# Mutating a minibinder against an Enterococcus BRCT domain-containing protein

The target, a BRCT domain-containing protein from Enterococcus sp. HY326, is represented by this sequence: MDLINHYIVFTGTLTNFTRQQAHALVYSLNGKPQNTVTTQTTMLVIGVRSVNLLETDTPSKKIQKADILTASGQHIQYLSESQFLELIFDIFLSKQH

The starting design is a 63-residue minibinder: MASEESEERRERILESAKPQKDRIFEGWKKTRKEEGEEDEEELEKEVQKFVASLADKMLKVFQ

This is the structural model for those sequences.
């Protein structure tokens, strides 16, 4: 199992990775990191919400676009950063078998 | 209180990450080309530090 055929977008602030590191991980597992949500996007990884306290109800543009595409029938898997780490870890361990 | 079991798990994670180190390096190099910086020695050091830290990050997730 790896990330082949997966187009992955990151949004919010990642606490365990820089954006560059996250993209490198996706590349290393045959996935395709993206800077924007598109009709090809299969996963959205959501980091910590980095918003102005006065505008706490404003979701990021990427989350809004993913919500619109999901409403249109596109299957996008939403992951927290910790869920993304679990996925990567499971892939690394599966390659040892 | 970390036990020998926790250290053994860390080592297994690190060993499973070793085959990916070259792929991580190539992926990082691809992102760096857009910045016009191609100092591969510094990049390799950054990648090695990142690969070494992966086990700790993954252990935090599973605790």
């Amino acid at each position: 199992m790896d990330l082949i055929n997966h187009y992955i977008v990151f949004t919010g602030t990642l606490t365990n990775f820089t954006r560059q590191q996250a993209h490198a991980l996706v590349y290393s597992l045959n996935g395709k990191p993206q800077n924007t949500v598109t009709t090809q996007t299969t996963m959205l990884v959501i980091g910590v919400r980095s918003v102005n306290l006065l505008e706490t109800d404003t979701p990021s543009k990427k989350i809004q676009k993913a919500d619109i595409l999901t409403a249109s029938g596109q299957h996008i898997q939403y992951l927290s950063e910790s869920q993304f780490l679990e996925l990567i870890f499971d892939i690394f361990l599966s390659k040892q078998h | 209180m970390a036990s020998e079991e926790s250290e053994e798990r860390r080592e297994r994670i690190l060993e499973s990450a070793k085959p990916q180190k070259d792929r991580i390096f190539e992926g990082w190099k691809k992102t760096r080309k857009e910045e016009g910086e191609e100092d591969e020695e510094e990049l390799e050091k950054e990648v090695q530090k990142f690969v070494a830290s992966l086990a700790d990050k993954m252990l935090k997730v599973f605790q």

The site is mostly helical. Binder helix 1 reaches from target Gln20 and Ser28 to Phe89, Phe92 and Gln96. Binder helix 2 meets the same two phenylalanines, along with target residues including Phe17, Leu25 and Leu85. All structures and binding effects here are computed predictions, not experimental findings.

Each step mutates the parent sequence, meaning the best design so far, and only an improvement replaces it.

## Step 1: Arg32 to Asn

Arg32 to Asn versus the parent sequence is a tie in predicted binding. On binder helix 1, the arginine only grazes target Gln20, whereas asparagine forms a hydrogen bond with it. Binder Arg23 also gains a hydrogen bond to target Asn30. The new bonds bring no clear benefit, perhaps because they merely replace bonds to water. Arg32 stays.

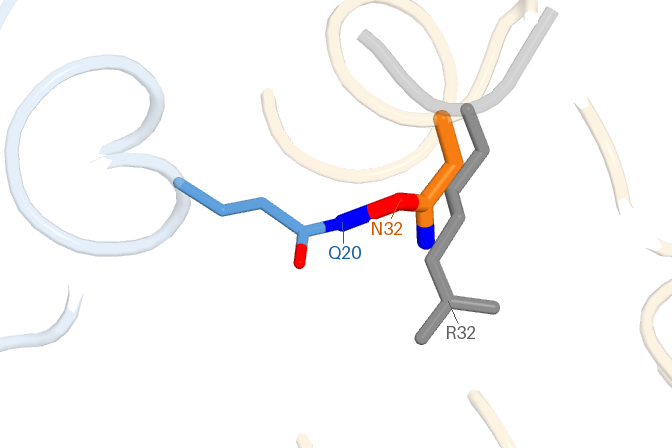
Arg32 to Asn, with the old side chain in gray, the new one in orange and target Gln20 in blue. Only one of the repeated predictions is pictured each time, with dashes for its possible hydrogen bonds; the text follows the consensus of the predictions, so the two can differ.

## Step 2: Ile24 to Thr

Here the binder carries Ile24 to Thr, which underperforms the parent sequence in predicted binding. The helix 1 isoleucine rests against target Ser28, but the threonine variant cannot be placed reliably on the target. Threonine is smaller and more polar, so this position probably needs nonpolar bulk. Ile24 is kept.

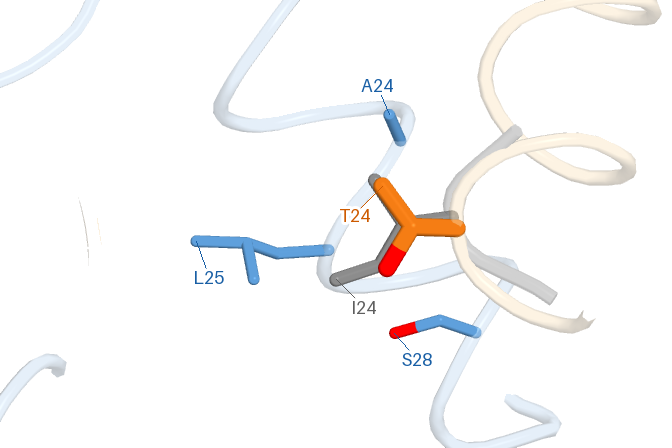
Ile24 to Thr, with target Ala24, Leu25 and Ser28.

## Step 3: Ser16 to Ile

Ser16 to Ile is worth a look, because it improves predicted binding. Serine, on helix 1, touches target Phe92 and Gln96. Isoleucine keeps both and reaches Phe89 and Leu93 as well, while binder Thr31 gains contact with target His23, Ala24 and Tyr27. The likely benefit is that a larger hydrocarbon side chain shields the target's hydrophobic patch from water. Ile16 is carried forward.

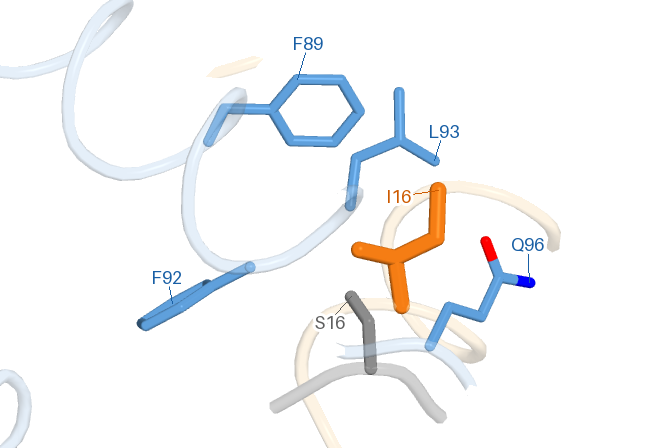
Ser16 to Ile, with target Phe89, Phe92, Leu93 and Gln96.

## Step 4: Lys30 to Ile

With Lys30 to Ile, predicted affinity is diminished versus the parent sequence. The helix 1 lysine lies against target Tyr27, whereas isoleucine finds no lasting partner. Binder Met58 picks up target Ile88, evidently without compensating. Lysine's long, flexible chain may reach a ring that the shorter, branched isoleucine cannot. Lys30 stays.

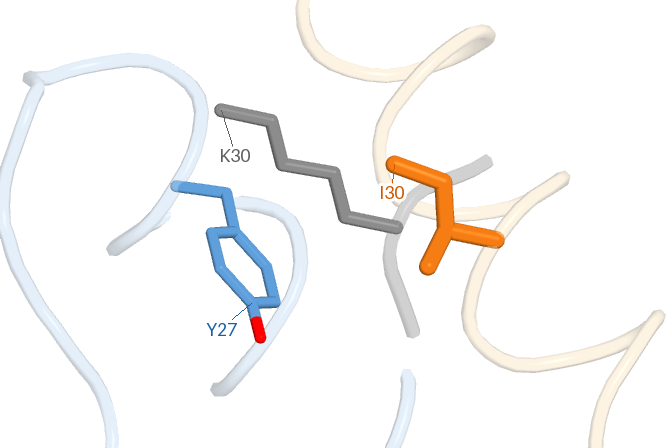
Lys30 to Ile, with target Tyr27.

## Step 5: Arg23 to Asp and Lys57 to Ala

Arg23 to Asp plus Lys57 to Ala versus the parent sequence: the predicted advantage goes to the variant. On helix 1, Arg23 hydrogen-bonds to the backbone of target Ser28 but puts a positive charge beside target Lys95. Aspartate loses that bond, still touches Ser28 and removes the like-charge pairing.

On helix 2, Ala57 gives up lysine's hydrogen bond to the backbone of target Asn16, stays against that residue and adds Leu85. Binder Ala17 and Leu54 now meet target Phe92, and binder Met58 meets target Ile88. Relief of repulsion and closer packing are both plausible, but neither mutation can be credited alone. Both are carried forward.

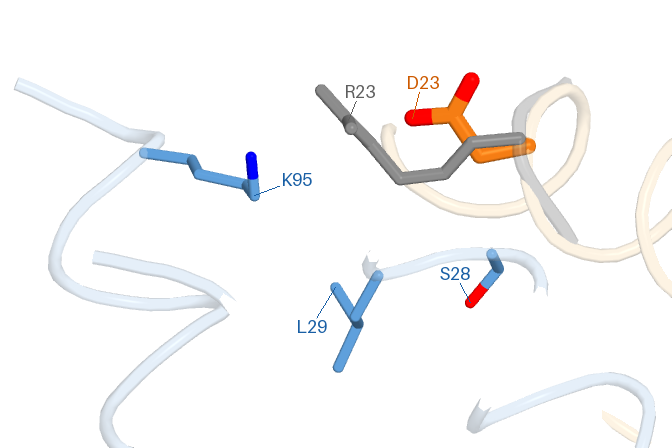
Arg23 to Asp, with target Ser28, Leu29 and Lys95.

## Step 6: Phe50 to Arg

This variant carries Phe50 to Arg and falls far short of the parent sequence in modelled binding. The helix 2 phenylalanine nestles among target Phe17, Gln21 and Leu25. With arginine, no dependable bound arrangement emerges. Burying a charge against this largely nonpolar surface is probably costly, and Phe50 is retained.

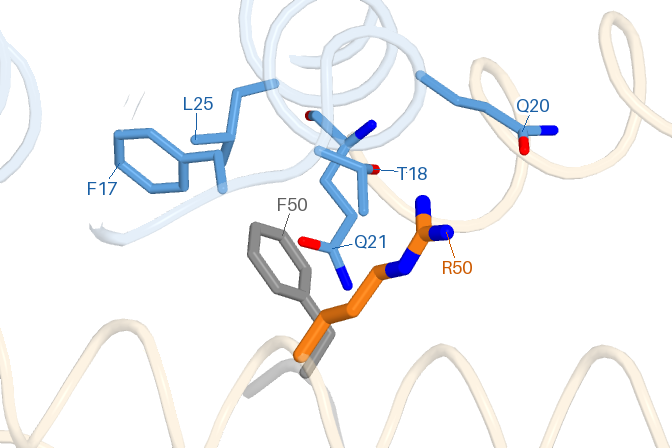
Phe50 to Arg, laid onto the parent's pose, with target Phe17, Thr18, Gln20, Gln21 and Leu25.

## Step 7: Met58 to Ile

Met58 to Ile deserves attention, because it strengthens predicted binding. Methionine, on helix 2, touches target Ile88, Phe89 and Phe92. Isoleucine keeps only Phe89, and binder Val61 loses target Glu86. The contacts do not explain the gain, although a less flexible side chain may sacrifice less freedom on binding. Ile58 joins the parent sequence.

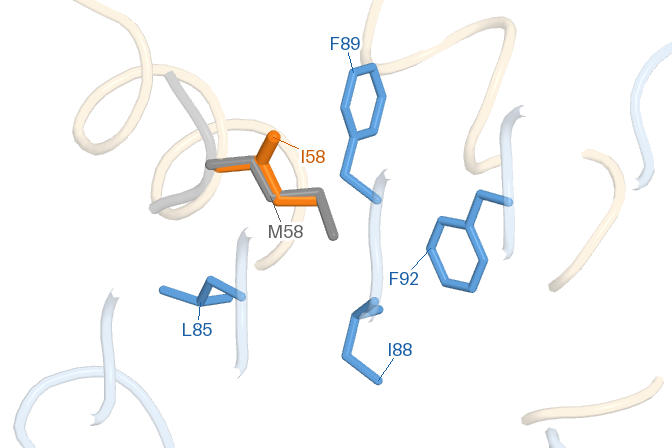
Met58 to Ile, with target Leu85, Ile88, Phe89 and Phe92.

## Step 8: Thr31 to Ser and Phe62 to Ile

With Thr31 to Ser and Phe62 to Ile, predicted affinity is roughly retained. On helix 1, threonine hydrogen-bonds to target Gln20 and touches His23, Ala24 and Tyr27, while serine keeps only Tyr27. On helix 2, Ile62 preserves phenylalanine's contact with target Phe89 but drops Glu86.

Meanwhile, binder Trp28 gains a hydrogen bond to target Gln20, and binder Val61 regains target Glu86. These gains may offset the losses, though the separate effects of the mutations are unknown. Neither is kept.

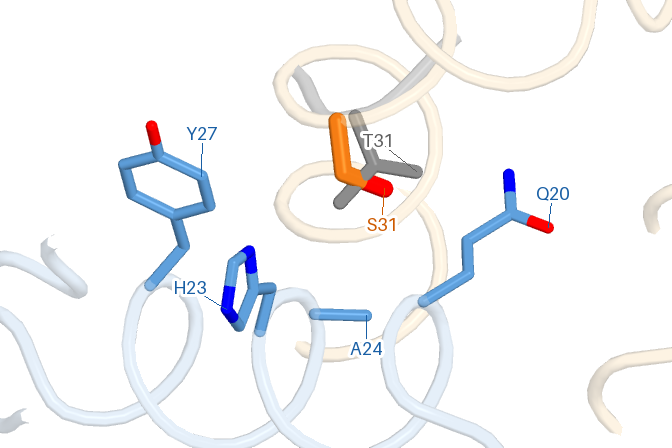
Thr31 to Ser, with target Gln20, His23, Ala24 and Tyr27.

## Step 9: Ile13 to Leu

Ile13 to Leu versus the parent sequence: a large predicted advantage goes to the parent. Both side chains reach target Phe89 from helix 1, and binder Val61 even regains target Glu86, so the contacts leave the loss unexplained. Leucine branches farther from the backbone and may fit the ring less well. Ile13 stays.

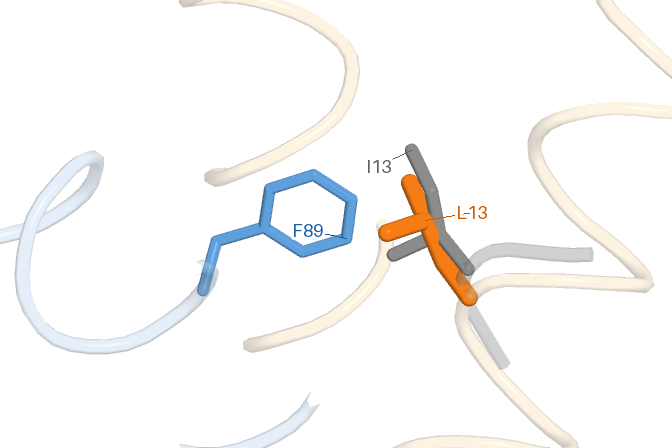
Ile13 to Leu, with target Phe89.

## Step 10: Glu7 to Arg

Here the binder carries Glu7 to Arg, which about matches the parent sequence in predicted binding. Neither residue, early in helix 1, makes sustained contact with the target, which probably explains why reversing the charge matters so little. Binder Val61 again picks up target Glu86. Glu7 remains.

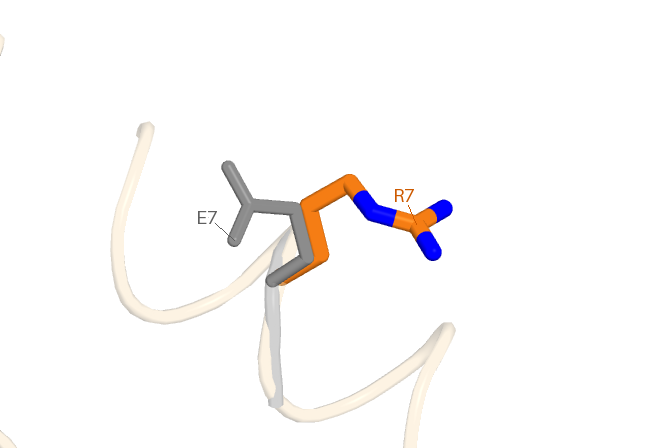
Glu7 to Arg, with no target residue close enough to be drawn.

## Step 11: Val61 to Glu

Val61 to Glu is worth a look, because it severely impairs predicted binding. Valine, on helix 2, sits against target Ser82 and Leu85. Glutamate keeps both contacts and adds a hydrogen bond to Ser82. That bond probably cannot repay the cost of stripping water from a carboxylate beside leucine, and nearby target Glu86 may repel it. Val61 is kept.

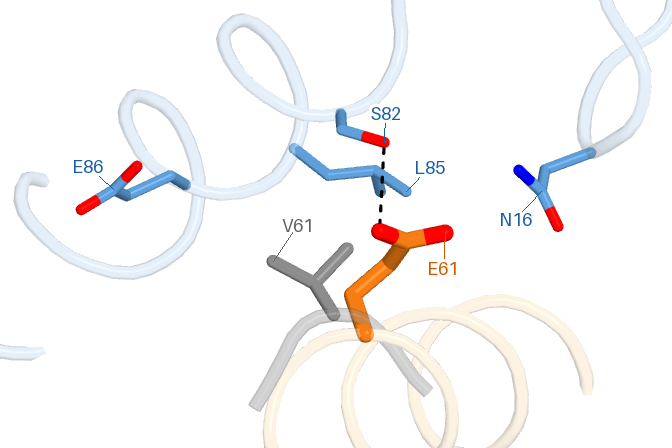
Val61 to Glu, with target Asn16, Ser82, Leu85 and Glu86.

## Step 12: Ile58 to Val

With Ile58 to Val, computed affinity is greatly diminished versus the parent sequence. Both residues touch target Phe89. Elsewhere, binder Phe50 gains target Leu25 and binder Val61 gains target Glu86, but binder Ile24 loses target Ser28. Since isoleucine beats both the longer methionine and the smaller valine, this helix 2 position seems to need a particular size and shape. Ile58 stays.

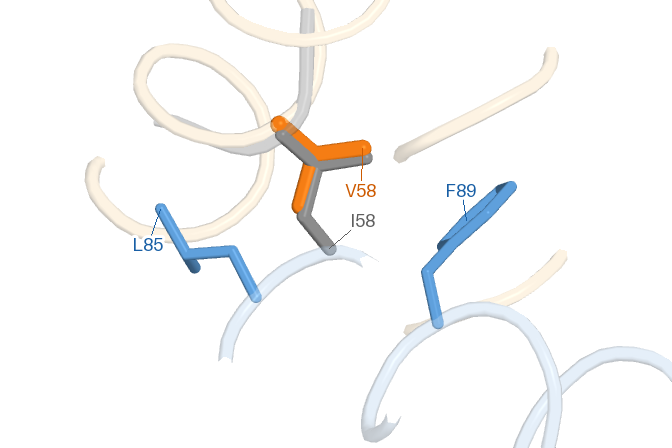
Ile58 to Val, with target Leu85 and Phe89.

## Step 13: Ile16 to Gly

Ile16 to Gly versus the parent sequence: predicted binding heavily favors the parent. Isoleucine covers target Phe89, Phe92 and Leu93, whereas the glycine variant yields no trustworthy complex. Glycine removes the side chain and tends to destabilize helices, and either effect could contribute. Together with step 3, this suggests a need for hydrophobic bulk. Ile16 is retained.

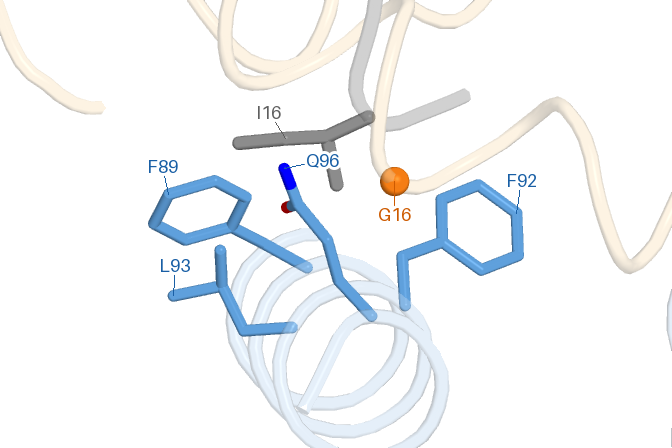
Ile16 to Gly, with target Phe89, Phe92, Leu93 and Gln96.

## Step 14: Thr31 to Val

This variant carries Thr31 to Val and outperforms the parent sequence in predicted binding. Valine replaces threonine's hydroxyl with a methyl group, losing the hydrogen bond to target Gln20 while still touching Gln20, His23, Ala24 and Tyr27. Binder Trp28 and Glu35 now hydrogen-bond to that glutamine, and binder Glu34 meets target Tyr27.

As step 8 also suggests, the bond from position 31 seems dispensable when neighbors supply one. A nonpolar residue may then suit this spot better than threonine or serine. Val31 is carried forward.

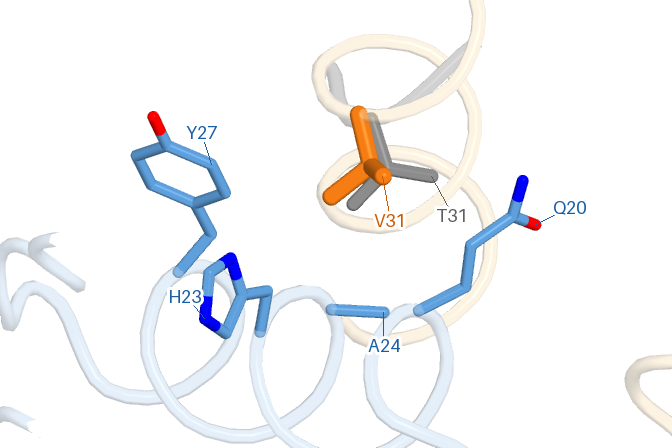
Thr31 to Val, with target Gln20, His23, Ala24 and Tyr27.

## Step 15: Gln20 to Glu

Binder Gln20 to Glu deserves attention, because it sharply weakens predicted binding. Both helix 1 side chains lie against target Phe92, and glutamate adds a salt bridge with target Lys95. However, binder Trp28 loses its hydrogen bond to the target's own Gln20, and binder Glu34 loses target Tyr27. Those losses, or partial burial of a charge against an aromatic ring, may outweigh the salt bridge. The binder keeps Gln20.

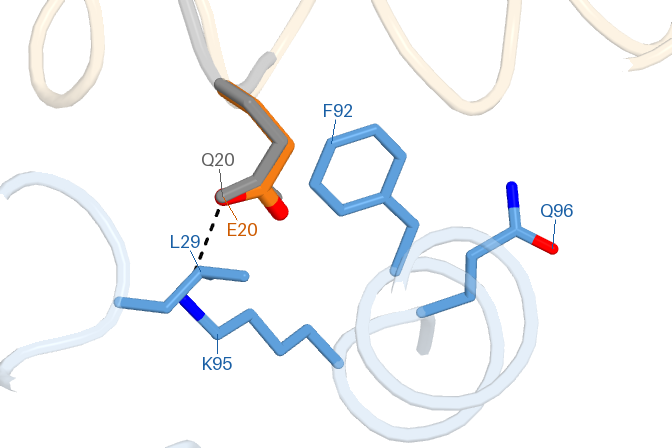
Binder Gln20 to Glu, with target Leu29, Phe92, Lys95 and Gln96.

## Step 16: Ile13 to Leu

With Ile13 to Leu, now alongside Val31, predicted affinity is greatly diminished versus the parent sequence. Either residue touches target Phe89, so the contacts again offer no explanation. The same result in two backgrounds supports a preference for isoleucine's shape, and Ile13 stays.

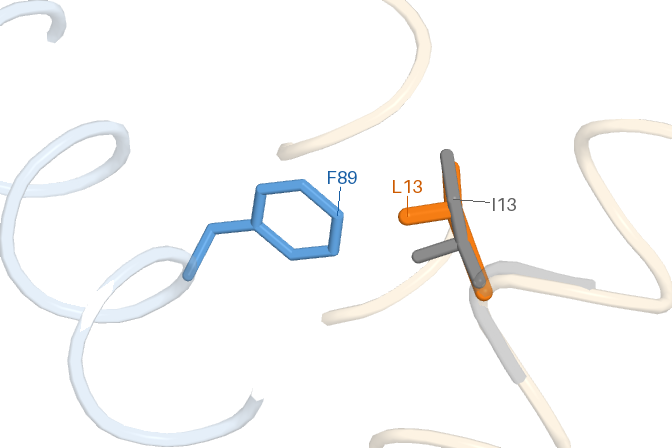
Ile13 to Leu, with target Phe89.

## The final design

The best design comes from step 14 and combines Ser16 to Ile, Arg23 to Asp, Thr31 to Val, Lys57 to Ala and Met58 to Ile. It is predicted to bind far better than the starting design, with a confidently modelled interface.

Its sequence is: MASEESEERRERILEIAKPQKDDIFEGWKKVRKEEGEEDEEELEKEVQKFVASLADAILKVFQ

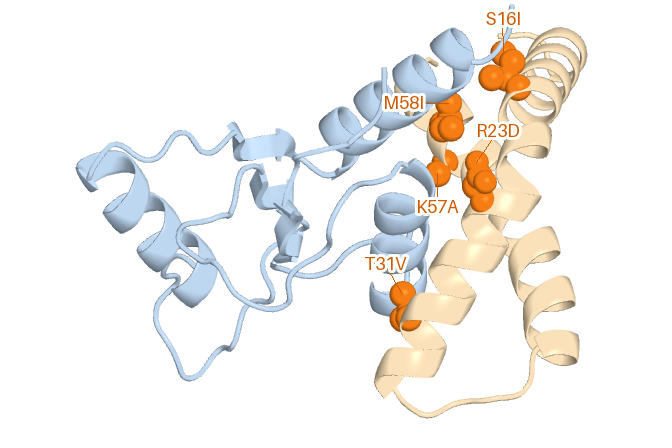
The final complex, with the target in pale blue, the binder in pale orange and side chains that differ from the start as orange spheres.

## What this target wants from a binder

The predictions favor closely fitted nonpolar side chains around target Phe89, Phe92 and Leu93, especially isoleucine at binder positions 13, 16 and 58. They also favor binder Phe50 against target Phe17 and Gln21, binder Ile24 against target Leu25 and Ser28, and binder Val61 against target Leu85.

Around target Gln20 and Tyr27, the preferred binder has nonpolar Val31 and long-chained Lys30, with Trp28, Glu34 and Glu35 supplying hydrogen bonds. Binder Asp23 and Ala57 are favored as a pair, which also removes a positive charge beside target Lys95.

The predictions argue against arginine at binder position 50, glutamate at 20 or 61, smaller residues at 16, 24 or 58, isoleucine at 30 and leucine at 13. On this surface, they reward fit more consistently than an added hydrogen bond or salt bridge.